Engineer: The target is DUF724 domain-containing protein 3-like, from Ziziphus jujuba: MANRVRPVVEICKKEEGSQEIYYQLGSILDAISNGNSNGQQYCKVEYRVRNADNTTSMVTEVVAASDIRPQPEPPATAEFSVSQKVNVYKNGGWRVGNVTAKVDQLNYIVRFLGSGNEEMFLRHSLRLHQDWVNGNWI

The starting nanobody is: QVQLVESGGGLVQPGGSLRLSCAASRSIFNFYIVGWYRQAPGKERESVASHAWKEGPLYADSVKGRFTISRDNAKNTVYLQMNSLKPEDTAVYYCTTLDLVLDELSWGQGTQVTVSS

A model of the two together, with the target as the first chain:
Amino acid sequence: MANRVRPVVEICKKEEGSQEIYYQLGSILDAISNGNSNGQQYCKVEYRVRNADNTTSMVTEVVAASDIRPQPEPPATAEFSVSQKVNVYKNGGWRVGNVTAKVDQLNYIVRFLGSGNEEMFLRHSLRLHQDWVNGNWI
Amino acid sequence: QVQLVESGGGLVQPGGSLRLSCAASRSIFNFYIVGWYRQAPGKERESVASHAWKEGPLYADSVKGRFTISRDNAKNTVYLQMNSLKPEDTAVYYCTTLDLVLDELSWGQGTQVTVSS
């Protein structure tokens, strides 16, 4: 927090042609008053993306305010169960998947919804999946 | 990238103790995850301990009850207290940190721990 100019938020993103939703960490730069005639609220955001060469770049984008949510603070969870829906931190954002195995106290295998690929992750890179609906966590 | 420097390794007899330190080149306040990995000769690197902001520590089964990870934000240092050491704990130990906001994963150069009589 001391090294940040603005609070961290999550931007809900969806890849075209896949059913994958993910939560990109970023910051709000500006609130934009209605930029078109339909009354929609928009924000200018910035976030980091990981490039193919494994470097990162800052990206600026205008998104609907409804796609922005605060960072969740999920309840403490001692362990996750097989099949449980989780988010996994990867490449600057929280990806949606399901636990397919608990390897040990530190490591879980997660299957991503979009790709169906399985990878092993640290328990601390997992969090409970939550939805932000009408200003409330569900 | 933050620079991580491990120290505190060395030779110790079975049943002994060591405390590893990992000094960071800048504030560790923003690190979401800090952790320790180890790699014994001829083996794959394995996770040993992990500590996350607001979630506390977790340990590999082989070290649980004997090792304790902690951090001291005022000193920008991560620790691994290792008690009741066994020959199978012999390895190079690596400190790691993850800053979620910067998407930055960092590794130290490692420190050797040798447990033998």

Analyst: Every structure and binding effect discussed here is computed, not measured.

Engineer: Numbering sequentially along each chain, the first round mutates the binder's isoleucine 33 to glutamine in CDR1 and leucine 58 to tyrosine in CDR2. What happens?

Analyst: Predicted affinity falls sharply. Originally, both residues lie against the target's helical His124, and Leu58 also meets Arg123. The variant has no reliable pose, so either added polarity or added bulk could be responsible.

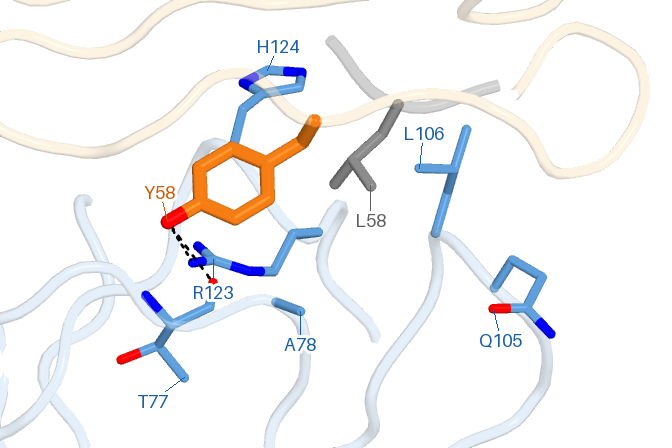
Leucine 58 to tyrosine near target Arg123 and His124, with the old side chain gray, the new one orange and target residues blue. Dashes in these pictures mark polar contacts in a single prediction; some don't hold up in repeat predictions, and the text doesn't count them.

Engineer: What about leucine 98 to phenylalanine and valine 101 to leucine, both in CDR3?

Analyst: There is a steep fall in predicted affinity. Phe98 still rests on the target's Tyr89 and Leu101 reaches its Val8, but the binder's Asp103 loses its hydrogen bond to Tyr89. Larger side chains may disturb the loop.

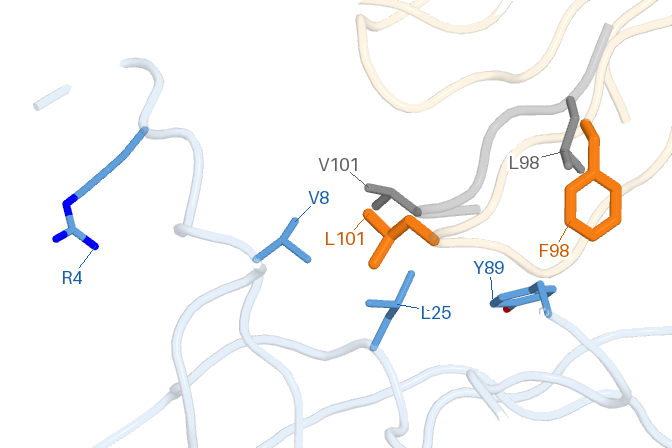
Leucine 98 to phenylalanine and valine 101 to leucine, with target Val8, Leu25 and Tyr89.

Engineer: And tyrosine 59 to isoleucine in CDR2, with aspartate 103 to glutamate?

Analyst: Predicted affinity falls a long way, and no trustworthy pose emerges. Tyr59 only grazes the target, whereas Asp103 forms a salt bridge with target Arg50 and hydrogen bonds to Tyr89 and the Gly92 backbone. Glutamate keeps the charge, but its extra carbon could spoil that geometry.

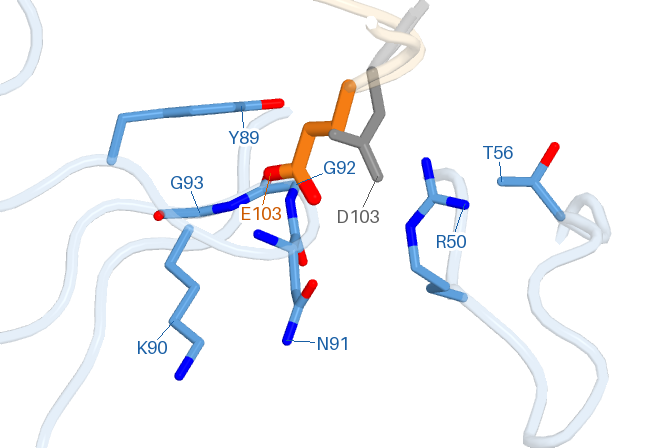
Aspartate 103 to glutamate, overlaid on the earlier pose near target Arg50, Tyr89 and Gly92.

Engineer: Next come phenylalanine 29 to methionine in CDR1 and leucine 100 to tryptophan in CDR3.

Analyst: Predicted affinity falls. Neither residue at 29 makes steady contact. Trp100 spreads over the target's Leu25, Tyr89 and Trp94, but loses leucine's backbone hydrogen bond to Tyr89, while the binder's Asp103 loses its bonds to target Arg50. The wider nonpolar contact apparently fails to compensate.

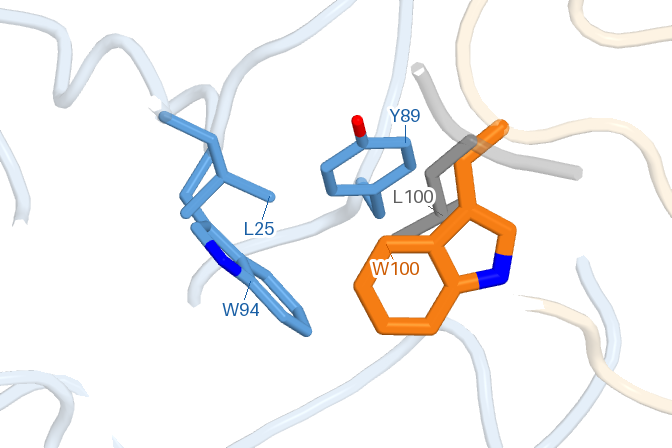
Leucine 100 to tryptophan near target Leu25, Tyr89 and Trp94, with the old binder overlaid on the new pose.

Engineer: How do alanine 52 to proline and tyrosine 59 to glycine fare in CDR2?

Analyst: They bring a large fall in predicted affinity and leave the pose uncertain. Ala52 normally sits against target His124. Proline restricts the backbone and glycine loosens it, so either could reshape the loop.

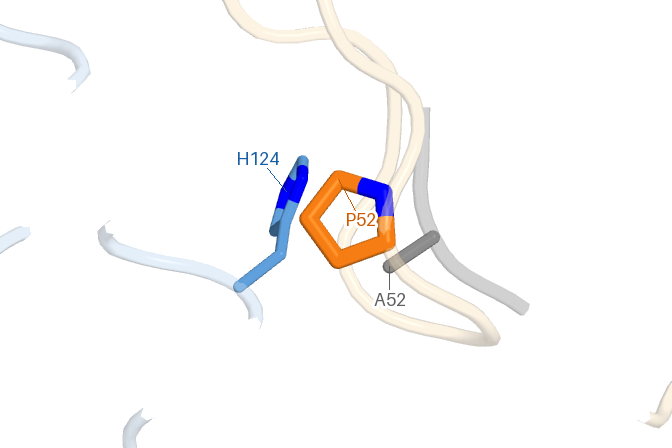
Alanine 52 to proline, overlaid on the earlier pose beside target His124.

Engineer: Then asparagine 30 to glutamine in CDR1, and proline 57 to tyrosine in CDR2?

Analyst: Predicted affinity falls markedly, with no dependable placement of the binder. Asn30 has no steady partner and Pro57 just brushes target His124, so contacts explain little. Proline may help hold CDR2 in shape.

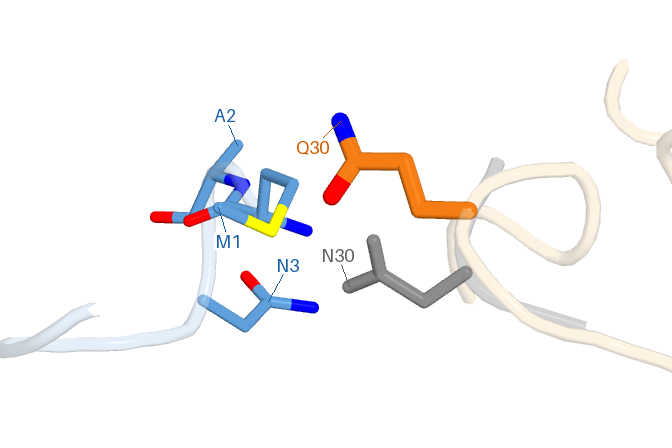
Asparagine 30 to glutamine, overlaid on the earlier pose near target Met1, Ala2 and Asn3.

Engineer: What comes of tyrosine 59 to tryptophan, with leucine 102 to tyrosine in CDR3?

Analyst: Predicted affinity rises, and this replaces the starting design as the running best. Trp59 stays peripheral. Tyr102 keeps leucine's contact with target Arg48 and adds a backbone hydrogen bond to Arg50. The binder's Phe31 settles onto target Val8, Leu25 and Gln71, although Asp103 loses its bond to target Tyr89. The new contacts may outweigh that loss, but neither mutation can be credited alone.

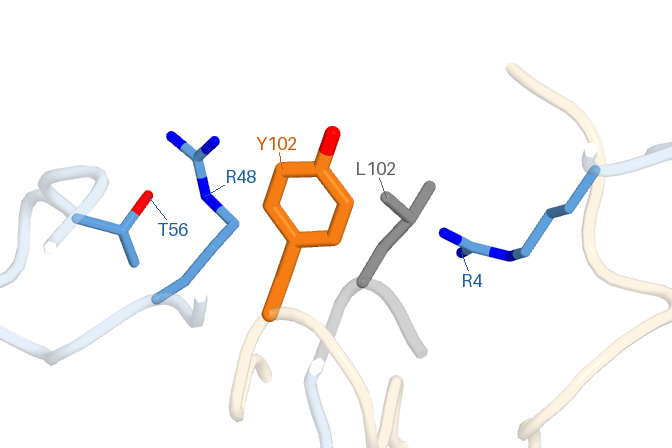
Leucine 102 to tyrosine near target Arg4, Arg48 and Thr56.

Engineer: On that design, what about serine 50 to glycine and leucine 58 to asparagine in CDR2?

Analyst: Predicted affinity falls heavily, and the pose becomes unreliable. In the running best, Ser50 touches target Leu122 and hydrogen bonds to His124, while Leu58 covers Arg123 and His124. Removing both a hydroxyl and a nonpolar surface probably undermines the hold on this helix.

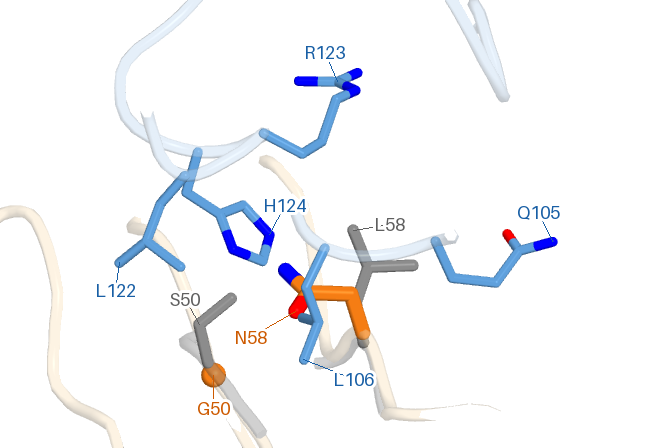
Serine 50 to glycine and leucine 58 to asparagine, overlaid on the earlier pose near target Leu122, Arg123 and His124.

Engineer: And phenylalanine 29 to histidine with alanine 52 to lysine?

Analyst: The fall in predicted affinity is large, with no convincing pose. Phe29 has no steady target contact to lose. Lysine, however, puts a long, positive side chain where alanine meets target His124, near the positive Arg123, which makes it the likelier cause.

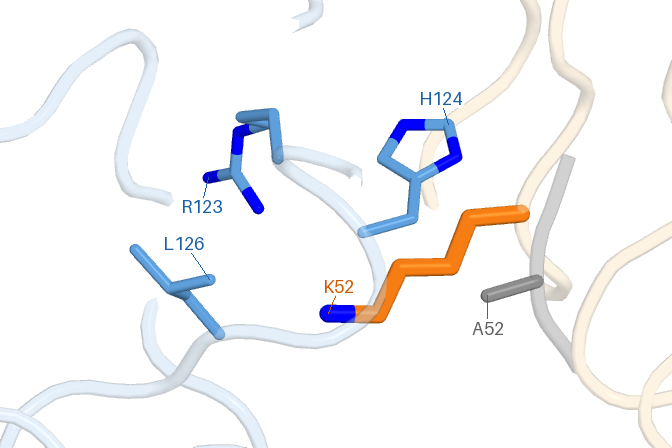
Alanine 52 to lysine near target Arg123, His124 and Leu126.

Engineer: Suppose the mutations are alanine 52 to leucine and tyrosine 102 to isoleucine.

Analyst: Predicted affinity falls steeply, and the binder's placement is uncertain. Isoleucine's branching might disturb the backbone bond from 102 to target Arg50. Still, proline, lysine and leucine at 52 all accompany large losses, suggesting little room beside target His124, though none appears alone.

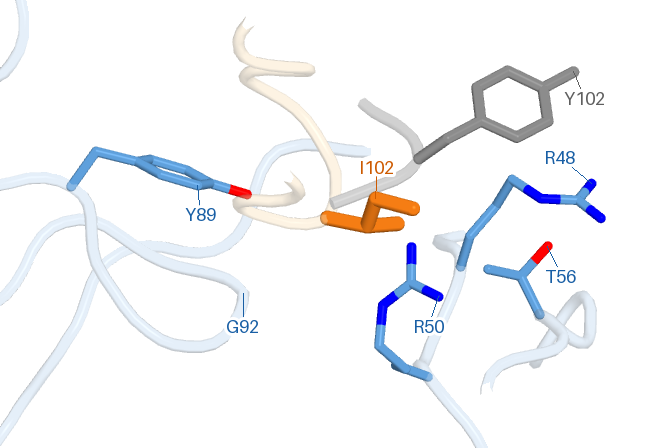
Tyrosine 102 to isoleucine, overlaid on the earlier pose near target Arg48 and Arg50.

Engineer: How about phenylalanine 31 to leucine in CDR1, with proline 57 to isoleucine?

Analyst: Predicted affinity falls by a wide margin, without a credible pose. Leucine offers less surface for the target's Val8, Leu25 and Gln71. But this is another large loss with Pro57 replaced, so CDR2's shape may be the issue.

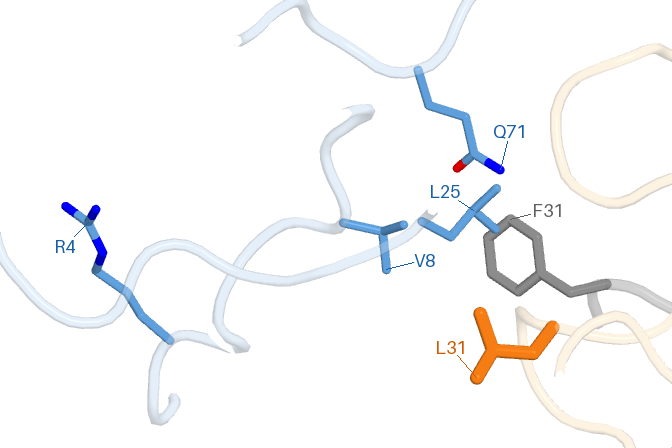
Phenylalanine 31 to leucine near target Val8, Leu25 and Gln71.

Engineer: What happens with valine 101 to leucine and tyrosine 102 to leucine?

Analyst: A rise in predicted affinity makes this the running best, with Trp59 retained. Where valine only skims target Leu25 and Arg48, Leu101 lies against Val8 and Leu25, a natural nonpolar match. Leu102 preserves the contacts with target Arg48 and Arg50, so these need no aromatic ring, while the binder's Leu100 leaves target Trp94. Leu101 also appears in round two, which points to Phe98 for that loss, although the backgrounds differ.

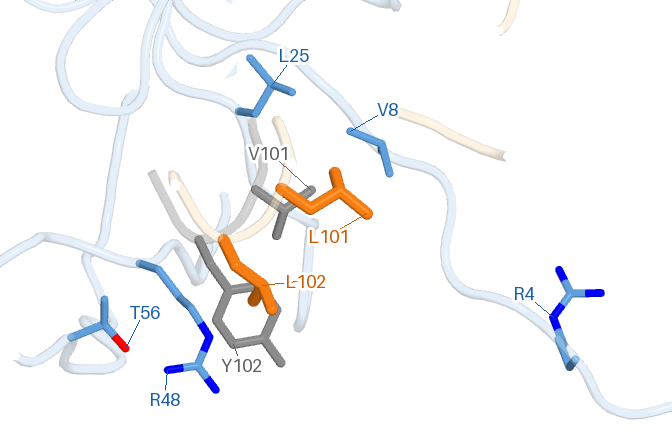
Valine 101 to leucine and tyrosine 102 to leucine, with target Val8, Leu25 and Arg48.

Engineer: From there, leucine 100 to isoleucine and leucine 101 to glutamine?

Analyst: Predicted affinity falls substantially. Ile100 keeps leucine's contacts with target Tyr89 and adds Leu25, but Gln101 hardly meets Val8 or Leu25. The binder's Phe31 and Ser47 also lose contact with target Gln71 and Leu106, respectively. A polar amide probably suits the nonpolar patch poorly.

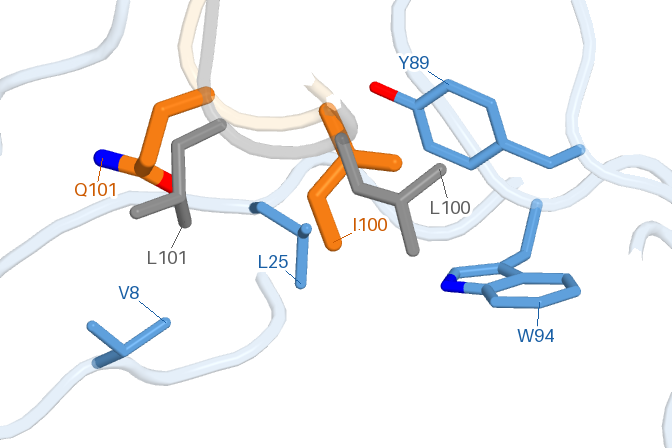
Leucine 100 to isoleucine and leucine 101 to glutamine, with target Val8, Leu25 and Tyr89.

Engineer: Next are glycine 56 to glutamate in CDR2 and aspartate 103 to threonine.

Analyst: These give a large fall in predicted affinity. Glu56 retains the backbone bond to target His124. Thr103 keeps the backbone bond to target Arg50, but loses the salt bridge, the Asn91 contact and the hydrogen bond to Gly92. The binder's Phe31 also leaves its patch. New nonpolar contacts elsewhere seem unable to replace the missing charge.

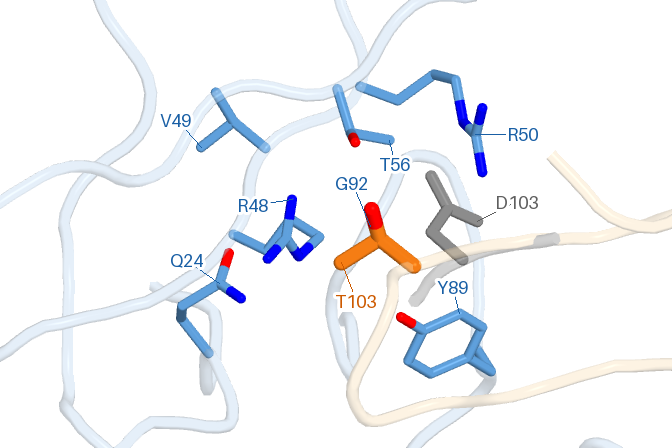
Aspartate 103 to threonine near target Arg50, Tyr89 and Gly92.

Engineer: What about phenylalanine 31 to isoleucine and tryptophan 59 to glutamine?

Analyst: Predicted affinity is about unchanged, so the running best stays. Ile31 makes no steady contact, Gln59 remains peripheral, and Leu102 loses its backbone bond to target Arg50. Meanwhile, the binder's Leu101 reaches target Gly26 and Asp103 regains its bond to Tyr89. These shifts may cancel, and neither aromatic ring looks essential.

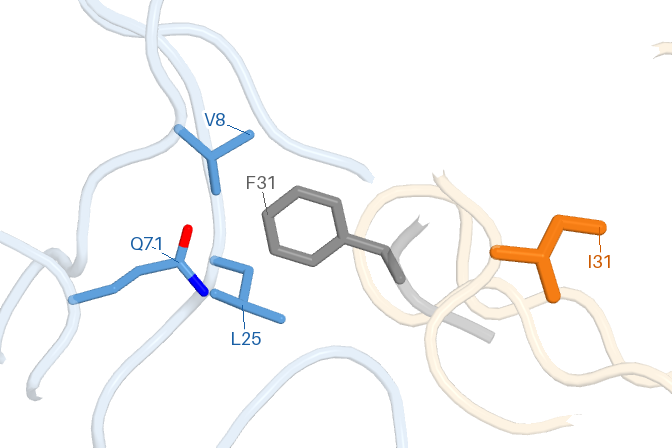
Phenylalanine 31 to isoleucine near target Val8, Leu25 and Gln71.

Engineer: And leucine 98 to phenylalanine with aspartate 103 to arginine?

Analyst: Predicted affinity falls sharply, and no pose can be trusted. Arginine puts a positive charge where aspartate pairs with target Arg50, so repulsion is plausible. Phe98 may contribute by crowding target Tyr89.

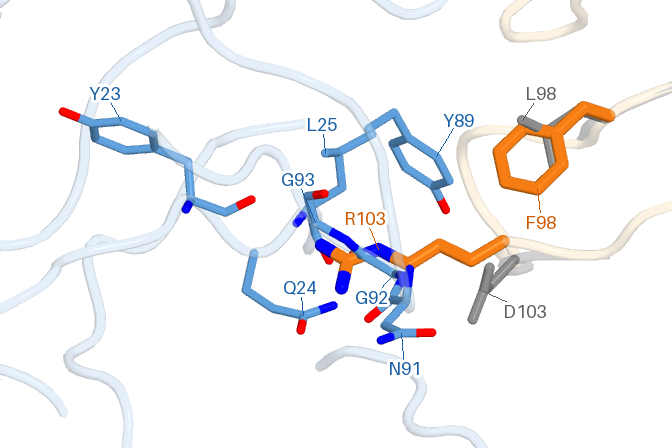
Leucine 98 to phenylalanine and aspartate 103 to arginine, overlaid on the earlier pose near target Tyr89, Asn91 and Gly92.

Engineer: How do phenylalanine 31 to proline and leucine 102 to glutamate fare?

Analyst: Predicted affinity rises, and both mutations join the running best. Pro31 keeps only the contact with target Val8. Glu102 trades leucine's packing and backbone bond for a salt bridge with target Arg48. The binder's Leu101 gains target Gly26, and Asp103 bonds to Tyr89 instead of Gly92. Matching acids to both target arginines is a plausible explanation, though proline's share is unknown.

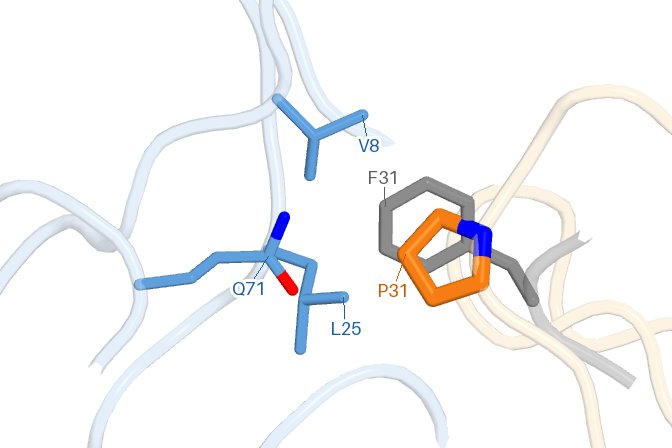
Phenylalanine 31 to proline near target Val8, Leu25 and Gln71.

Engineer: What about serine 50 to histidine and leucine 100 to tryptophan?

Analyst: Predicted affinity falls a great deal. Trp100 keeps the contacts with target Tyr89 and adds Leu25. His50 touches target Leu122 but loses serine's hydrogen bond to His124. The binder's Glu55 now bonds to that histidine but stops packing against it and Pro74, and Lys54 loses its salt bridge to target Glu73. The added bulk may displace CDR2.

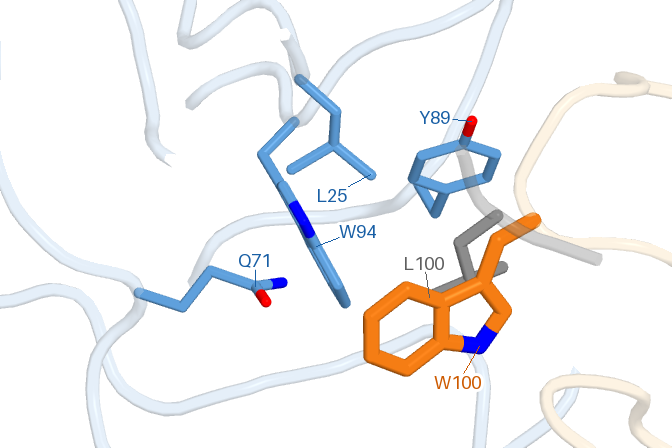
Leucine 100 to tryptophan near target Leu25, Tyr89 and Trp94.

Engineer: Which design is best overall?

Analyst: The one from round seventeen, carrying Pro31, Trp59, Leu101 and Glu102. Its modelled interface is confident, and its predicted affinity is far above the start's: QVQLVESGGGLVQPGGSLRLSCAASRSIFNPYIVGWYRQAPGKERESVASHAWKEGPLWADSVKGRFTISRDNAKNTVYLQMNSLKPEDTAVYYCTTLDLLEDELSWGQGTQVTVSS

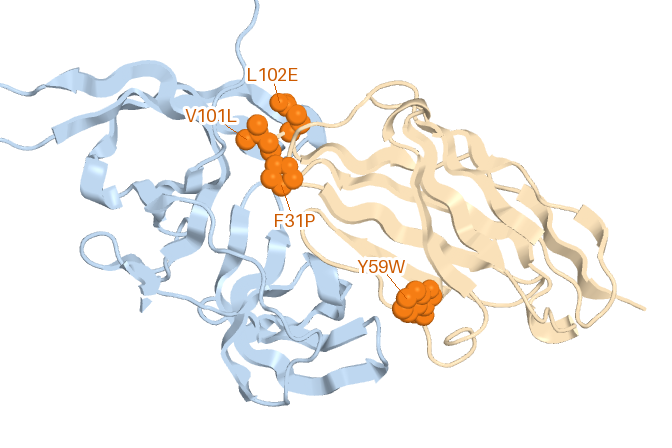
The final complex, with the target pale blue, the binder pale orange and side chains differing from the start as orange spheres.

Engineer: So what does this target want from a binder?

Analyst: In CDR3, the predictions favor glutamate at 102 and aspartate at 103, facing target Arg48 and Arg50. They also favor leucines at 98 and 100 against target Tyr89, and at 101 against Val8 and Leu25.

Around target His124, they favor small residues at binder positions 50 and 52, nonpolar ones at 33 and 58, and keeping Pro57. The binder's Glu55 and Lys54 supply complementary charges for target Arg123 and Glu73. Positions 31 and 59 seem more tolerant.

They argue against bulk at 50, 52, 98 or 100, a polar residue at 101, and changing the length or charge of Asp103. Because the mutations come in pairs, each preference remains an inference.